The surface this nanobody covers is a patch of strands and loops on a PAAR domain-containing protein from Gammaproteobacteria, where exposed hydrophobic side chains lie among acidic and basic ones. All structures and binding outcomes here are computed, and none has been measured in a laboratory.

Target sequence: MSNKAVIRLNDTMDHGGKVITAIDGYVYQGIPVAGKGDLVVCPKCEDTFPIVEGSESLKYQGRQITLEGMCTACGAKLITSQKKLLA

Starting nanobody: EVQLVESGGGLVQPGRSLTLSCAASGFISDDTVMTWYRQAPGKQRELVAFIYRDNTDYADSVKGRFTISRDNAKNSIYLQMNSLRPEDTALYYCAAIELSGGYGVEYKKYWGQGTQVTVSS

Predicted starting complex, target first:
Amino acid sequence: MSNKAVIRLNDTMDHGGKVITAIDGYVYQGIPVAGKGDLVVCPKCEDTFPIVEGSESLKYQGRQITLEGMCTACGAKLITSQKKLLA
Amino acid sequence: EVQLVESGGGLVQPGRSLTLSCAASGFISDDTVMTWYRQAPGKQRELVAFIYRDNTDYADSVKGRFTISRDNAKNSIYLQMNSLRPEDTALYYCAAIELSGGYGVEYKKYWGQGTQVTVSS
């Protein structure tokens, strides 16, 4: 089973920047959780990009939840700000 | 479909202000990410600012001088540009990004035609 942390709004990436959209209604410790298809802003690539990966097993209302180390369309890897909600 | 029309560009002296407008001809919902980009001749396009609901941020080169805002009643976003510098000279574009609803990686992005800002003595 995966032990990777869930990504949330405003979590950073290894390109810099942050997650800028997230899933309404799925909140952990006051911060909405991000899923596949949510957008990031990337200062290295000078654009917004979708998150292109999500958990096959953890979903919310059909949306795959994104975990630490998963990628965006520009190749950035997501970095979690918490280690308690794992999938 | 969303069509975007920018306005408010022009020739201004350094230190002055301009407000750019981006009017949409389709609905801009709370699920729409709106962005401003700029591109100067011979330079790579820059992402200047974004707004998504109450979440905004700016390129380092414009922080403290530029402010993005949204008026849902007017179906428009704005870029307030203060303390303009010659290096702000560029064609400014807005874009609207409709999210796919989270089921896939595809999303619909709409571009405006741009409005020219020239900052010169």

Numbering is sequential along each chain and follows no antibody scheme. Target residues are labelled as such, and all others belong to the binder. Each round mutates the reference, meaning the best design so far.

Round 1 makes D31S in CDR1, where the aspartate sits near the like charge of target D24. What does this do to binding?

Prediction: Essentially nothing, and the start remains the reference. Serine makes no lasting contact, and any repulsion it relieves was probably minor.

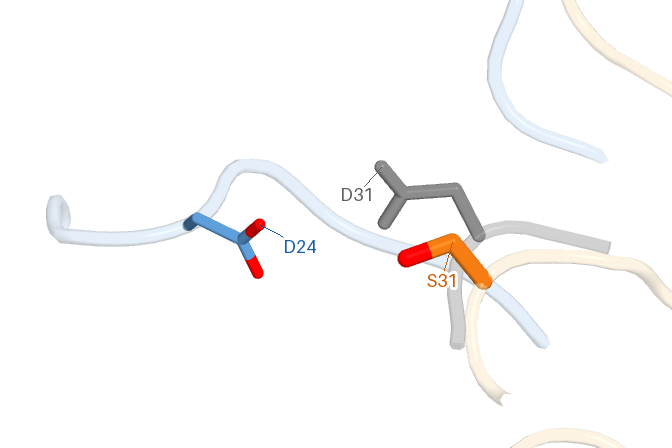
D31S beside target D24, with the old side chain gray, the new one orange and target residues blue. These views use one predicted model apiece and draw its polar contacts as dashes; only those that persist from model to model count as bonds in the text.

Round 2 makes V105A in CDR3, shortening a valine that rests against target K36. Does it bring stronger binding than the reference?

Prediction: Yes, stronger binding results, and V105A is carried forward. Alanine has no steady contact with the target, so the contacts do not explain the gain. Perhaps the loop settles more easily with a smaller side chain.

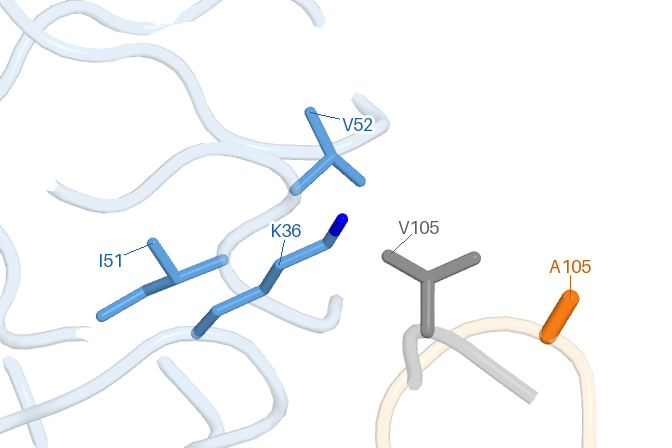
V105A with target K36, I51 and V52.

Round 3 tries T32V+K109R. T32 in CDR1 has no stable target contact, while K109 in CDR3 forms a salt bridge with target D47. Does binding drop?

Prediction: No, it holds steady, and neither mutation is kept. V32 remains uninvolved, R109 preserves the bridge and hydrogen-bonds to target T48, and N55 bonds to target K18. Extra hydrogen bonds need not pay, since they often just replace bonds to water.

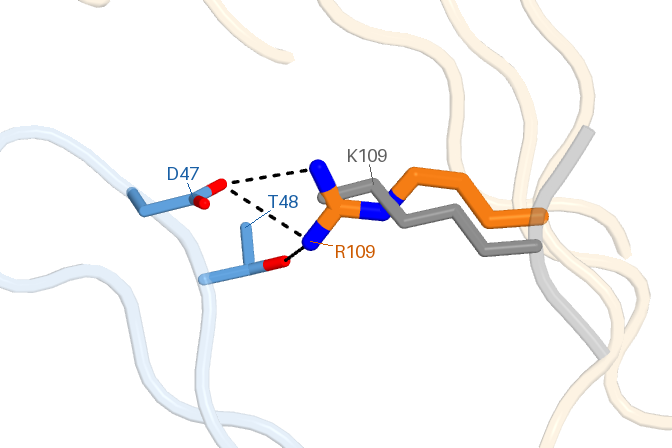
K109R with target D47 and T48.

Round 4 makes Y52T in CDR2, where tyrosine lies against target T21. A colleague thinks this variant binds more poorly than the reference. Is that true?

Prediction: Yes, far more poorly, so tyrosine stays. Threonine touches target I20 instead, N55 loses its hydrogen bond to that residue's backbone, and D57 stops packing against target K18. The large ring may help seat the whole loop.

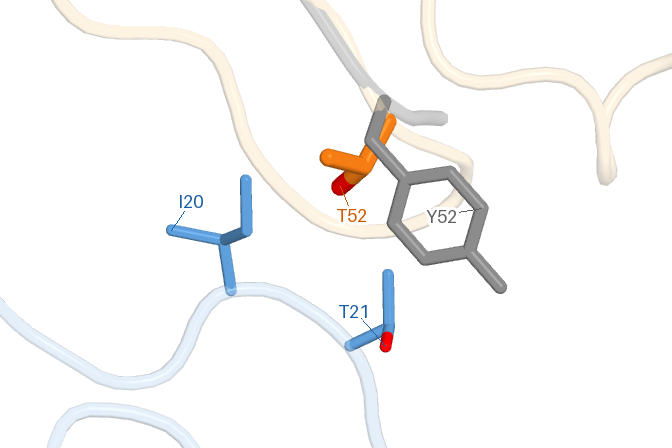
Y52T with target I20 and T21.

Round 5 tries Y52D+Y103V, replacing tyrosines that touch target T21 from CDR2 and target R63 from CDR3, respectively. Where does this variant stand in binding?

Prediction: Far behind the reference, which is retained. No reliable bound arrangement emerges, so new contacts cannot be read. Losing Y52 is a plausible cause given round 4, but the two mutations are not separated here.

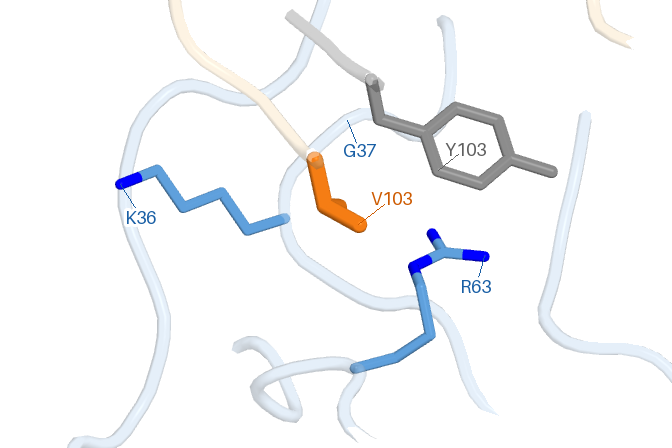
Y103V with target K36, G37 and R63.

Round 6 makes V33Y in CDR1, where valine nestles against target L39. How well does the nanobody bind afterward?

Prediction: Probably far less well, and valine stays. The variant cannot be placed on the target with confidence. A tyrosine ring may be too bulky for the space valine fills.

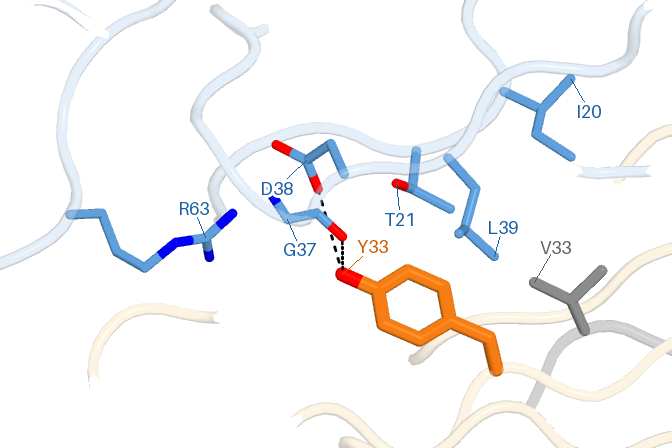
V33Y with target I20, T21, D38 and L39.

Round 7 makes V33Q, putting a polar amide at that same contact with target L39. What is the consequence for binding?

Prediction: It becomes much weaker, and the mutation is discarded. Again the binding geometry is uncertain. Glutamine is slimmer than tyrosine but longer and more polar than valine, suggesting that this spot prefers a compact hydrophobic group.

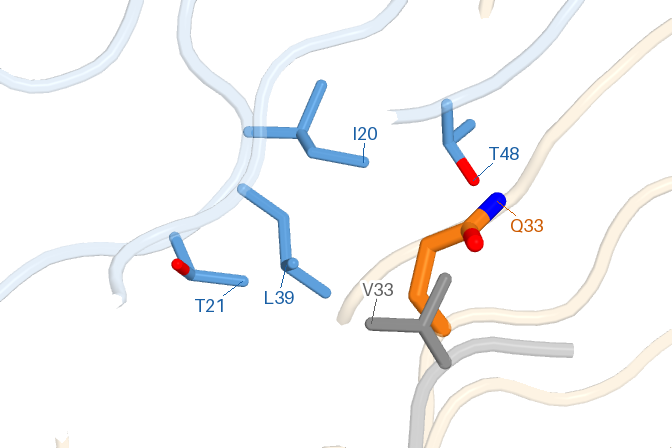
V33Q with target I20, T21, L39 and T48.

Round 8 makes Y52R, exchanging the ring against target T21 for a long, positive side chain. Does stronger binding result?

Prediction: No, binding weakens greatly, and the reference stands. Arginine still reaches target T21, but L99 loses its contact there, while I97 gains one with target T48. Reach alone apparently cannot replace a rigid aromatic ring.

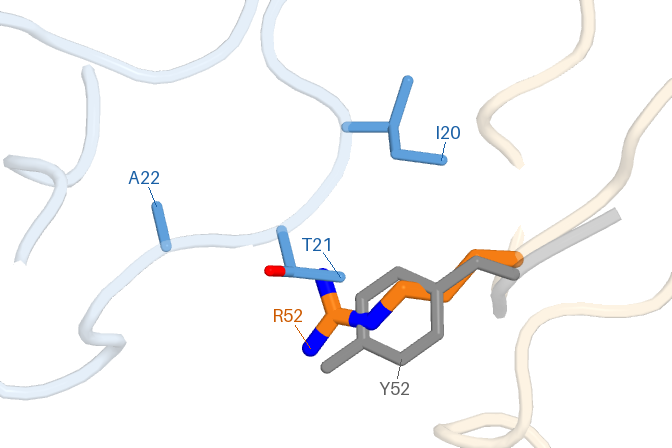
Y52R with target I20, T21 and A22.

Round 9 tries I97T+L99R in CDR3. Both original residues touch target L39, and L99 also meets target T21. Does binding fall?

Prediction: No, it climbs, and both mutations join the reference. Those contacts survive, and R99 adds salt bridges to target D24 and D38 and a hydrogen bond to the backbone of target A22, despite nearing the like charge of target R63. V33 gains contact with target I20, while N55 loses its bond there. Arginine plausibly packs with its stem and pairs charges with its tip, though neither mutation is tested alone.

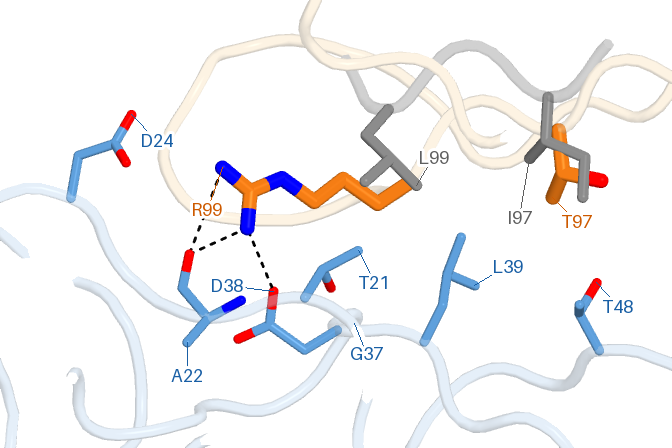
I97T+L99R with target T21, A22, D24, D38 and L39.

Round 10 makes E98I, at a CDR3 glutamate with no steady target partner. My colleague expects poorer binding than the reference. Would you agree?

Prediction: No, binding is comparable, and E98 stays. Isoleucine finds no partner either. R99 loses its contacts with target T21, A22 and L39 but keeps its salt bridges, and N55 regains its bond to target I20. These shifts may offset one another.

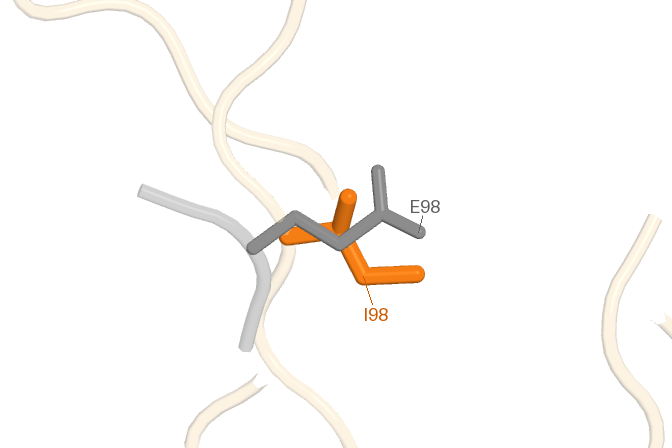
E98I, with no target residue close enough to draw.

Round 11 makes T56I in CDR2, where threonine has no regular contact with the target. Where does its binding stand?

Prediction: Level with the reference, so it is not adopted. Isoleucine also stays off the target, which probably explains the tolerance. The bond from N55 to the backbone of target I20 returns without evident benefit.

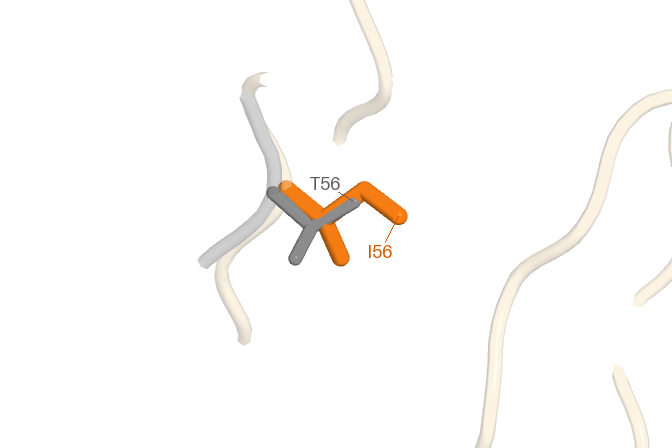
T56I, with no target residue within drawing range.

Round 12 makes F50I in CDR2, where phenylalanine covers target I20 and V41. How well does this version bind?

Prediction: Probably about as well as before, and F50 is retained. Isoleucine covers both residues, suggesting that hydrophobic bulk suffices here. Among nearby shifts, Y52 replaces V33 against target I20, N55 bonds to target N10 and K18, and D57 loses its salt bridge to target K18.

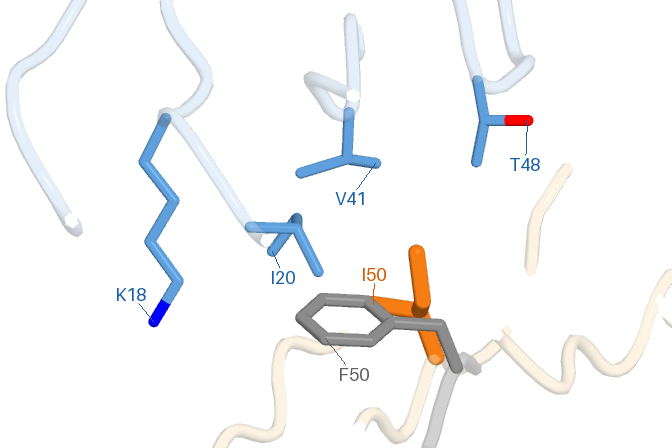
F50I with target K18, I20, V41 and T48.

Round 13 tries T97I+R99I. T97 touches target L39, while R99 engages target T21, A22, D24, D38 and L39. What happens to binding?

Prediction: It becomes much weaker, and the pair is dropped. The isoleucines preserve the packing at both positions, but the salt bridges and backbone hydrogen bond vanish, and V33 parts from target I20. Losing those polar links is the likely cost, although position 97 may contribute.

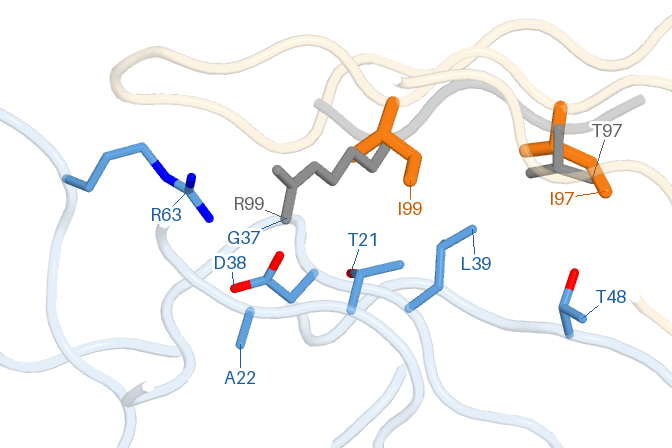
T97I+R99I with target T21, A22, D38 and L39.

Round 14 tries Y52R+R99K, changing the ring on target T21 and the arginine bridging target D24 and D38. Does it strengthen binding?

Prediction: No, binding weakens, and neither is kept. R52 touches target T21 and bonds to the backbone of target I20. K99 retains the bridge to target D38 but no other favorable contact, and D57 loses its bridge to target K18. Round 8 makes Y52R the likelier cause.

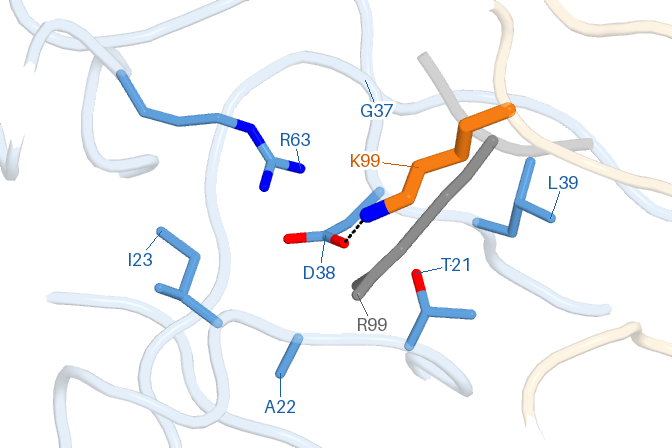
R99K with target T21, A22, D38 and R63.

Round 15 makes T97Y, placing a ring where threonine meets target L39. Does binding drop?

Prediction: Yes, it drops steeply, and threonine stays. Tyrosine still meets target L39, but R99 no longer does, and Y107 picks up contacts with target G37. The ring may crowd its CDR3 neighbors into a poorer arrangement.

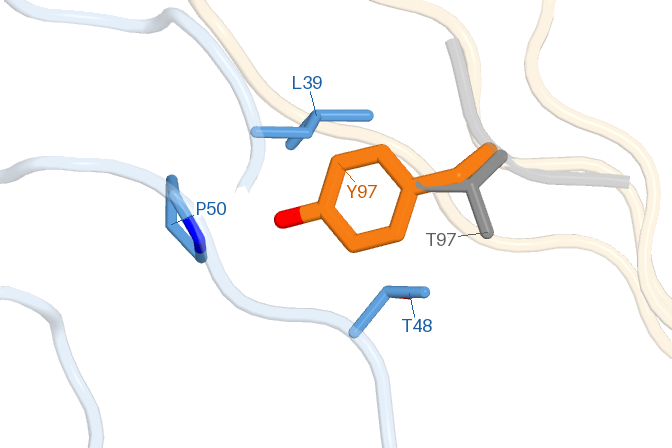
T97Y with target L39, T48 and P50.

Round 16 tries T56I+R99K, changing a threonine with no steady contact and the arginine paired with target D24 and D38. Is binding poorer, as my colleague suspects?

Prediction: No, it is comparable, and the reference is unchanged. Here lysine lies along target T21, D38 and L39, bonds to the backbone of target A22 and bridges to target D38. Since T56I alone is neutral, either long, positive side chain appears to serve, and the bridge to target D24 seems dispensable.

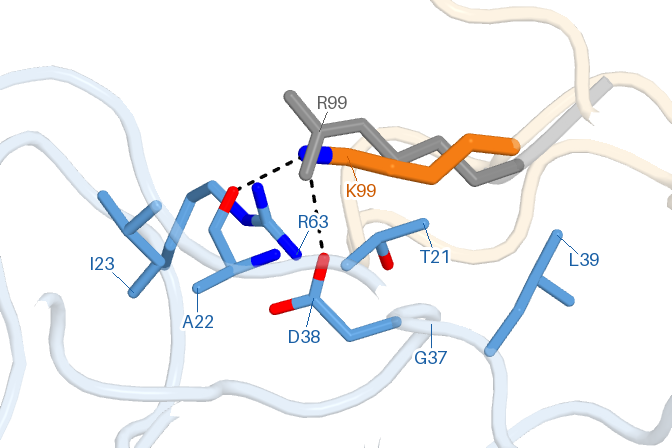
R99K with target T21, A22, D38 and L39.

Round 17 makes V33A, trimming the valine that now touches target I20 and L39. Where does this leave binding?

Prediction: Far behind the reference, so valine remains. Alanine only grazes target L39, R99 loses contact with that residue, and F50 loses target V41. Alongside the tyrosine and glutamine results, this suggests a space that must be filled closely.

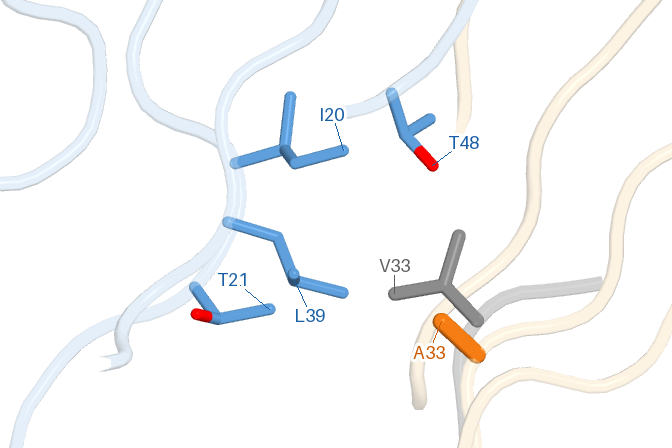
V33A with target I20, T21, L39 and T48.

Round 18 makes G101D in CDR3, where glycine just brushes target R63. How well does the nanobody bind now?

Prediction: Probably better than before, and this becomes the reference. Aspartate packs against target R63. Their opposite charges may help, although no salt bridge appears.

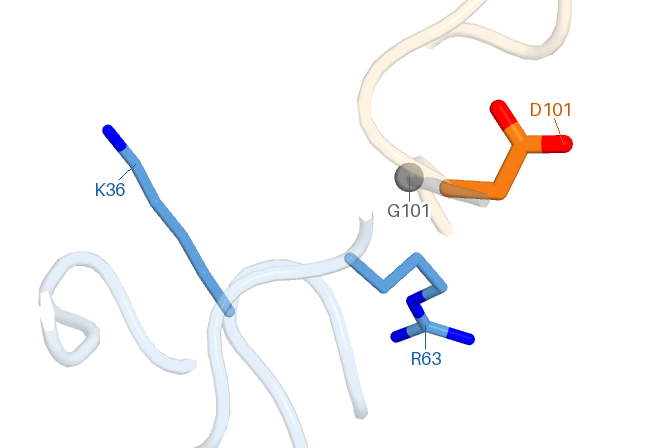
G101D with target K36 and R63.

The best design overall carries I97T+L99R+G101D+V105A and is predicted to bind far better than the start.

Final nanobody: EVQLVESGGGLVQPGRSLTLSCAASGFISDDTVMTWYRQAPGKQRELVAFIYRDNTDYADSVKGRFTISRDNAKNSIYLQMNSLRPEDTALYYCAATERSDGYGAEYKKYWGQGTQVTVSS

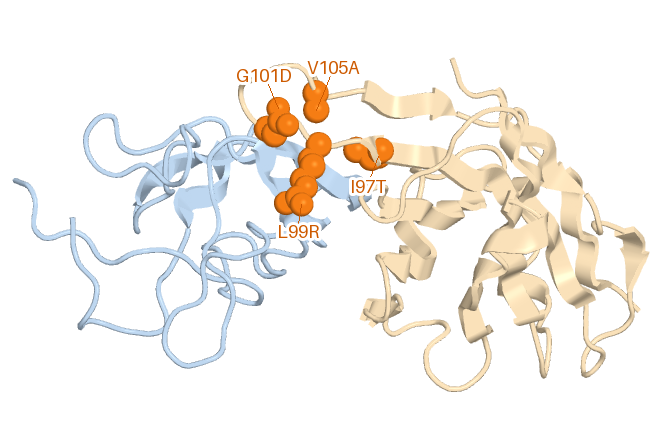
The final complex, with the target pale blue, the binder pale orange and side chains that differ from the start as orange spheres.

What, then, does this target want? Over target I20, T21, L39 and V41, the predictions favor closely fitted packing: valine at 33, tyrosine at 52 and a hydrophobic residue at 50, where phenylalanine and isoleucine both serve. In CDR3 they favor threonine at 97 together with a long, positive side chain at 99 that reaches target D38, plus aspartate at 101 beside target R63 and a small alanine at 105. Framework residues Y37, R45 and L47 join K109 around target D47 in both the starting and final models, though those framework positions go untested.

The predictions argue against enlarging or shrinking V33, replacing the Y52 ring, putting a bulky aromatic at 97 or making both 97 and 99 hydrophobic. They show little to gain from the substitutions tried at 31, 32, 56, 98 and 109.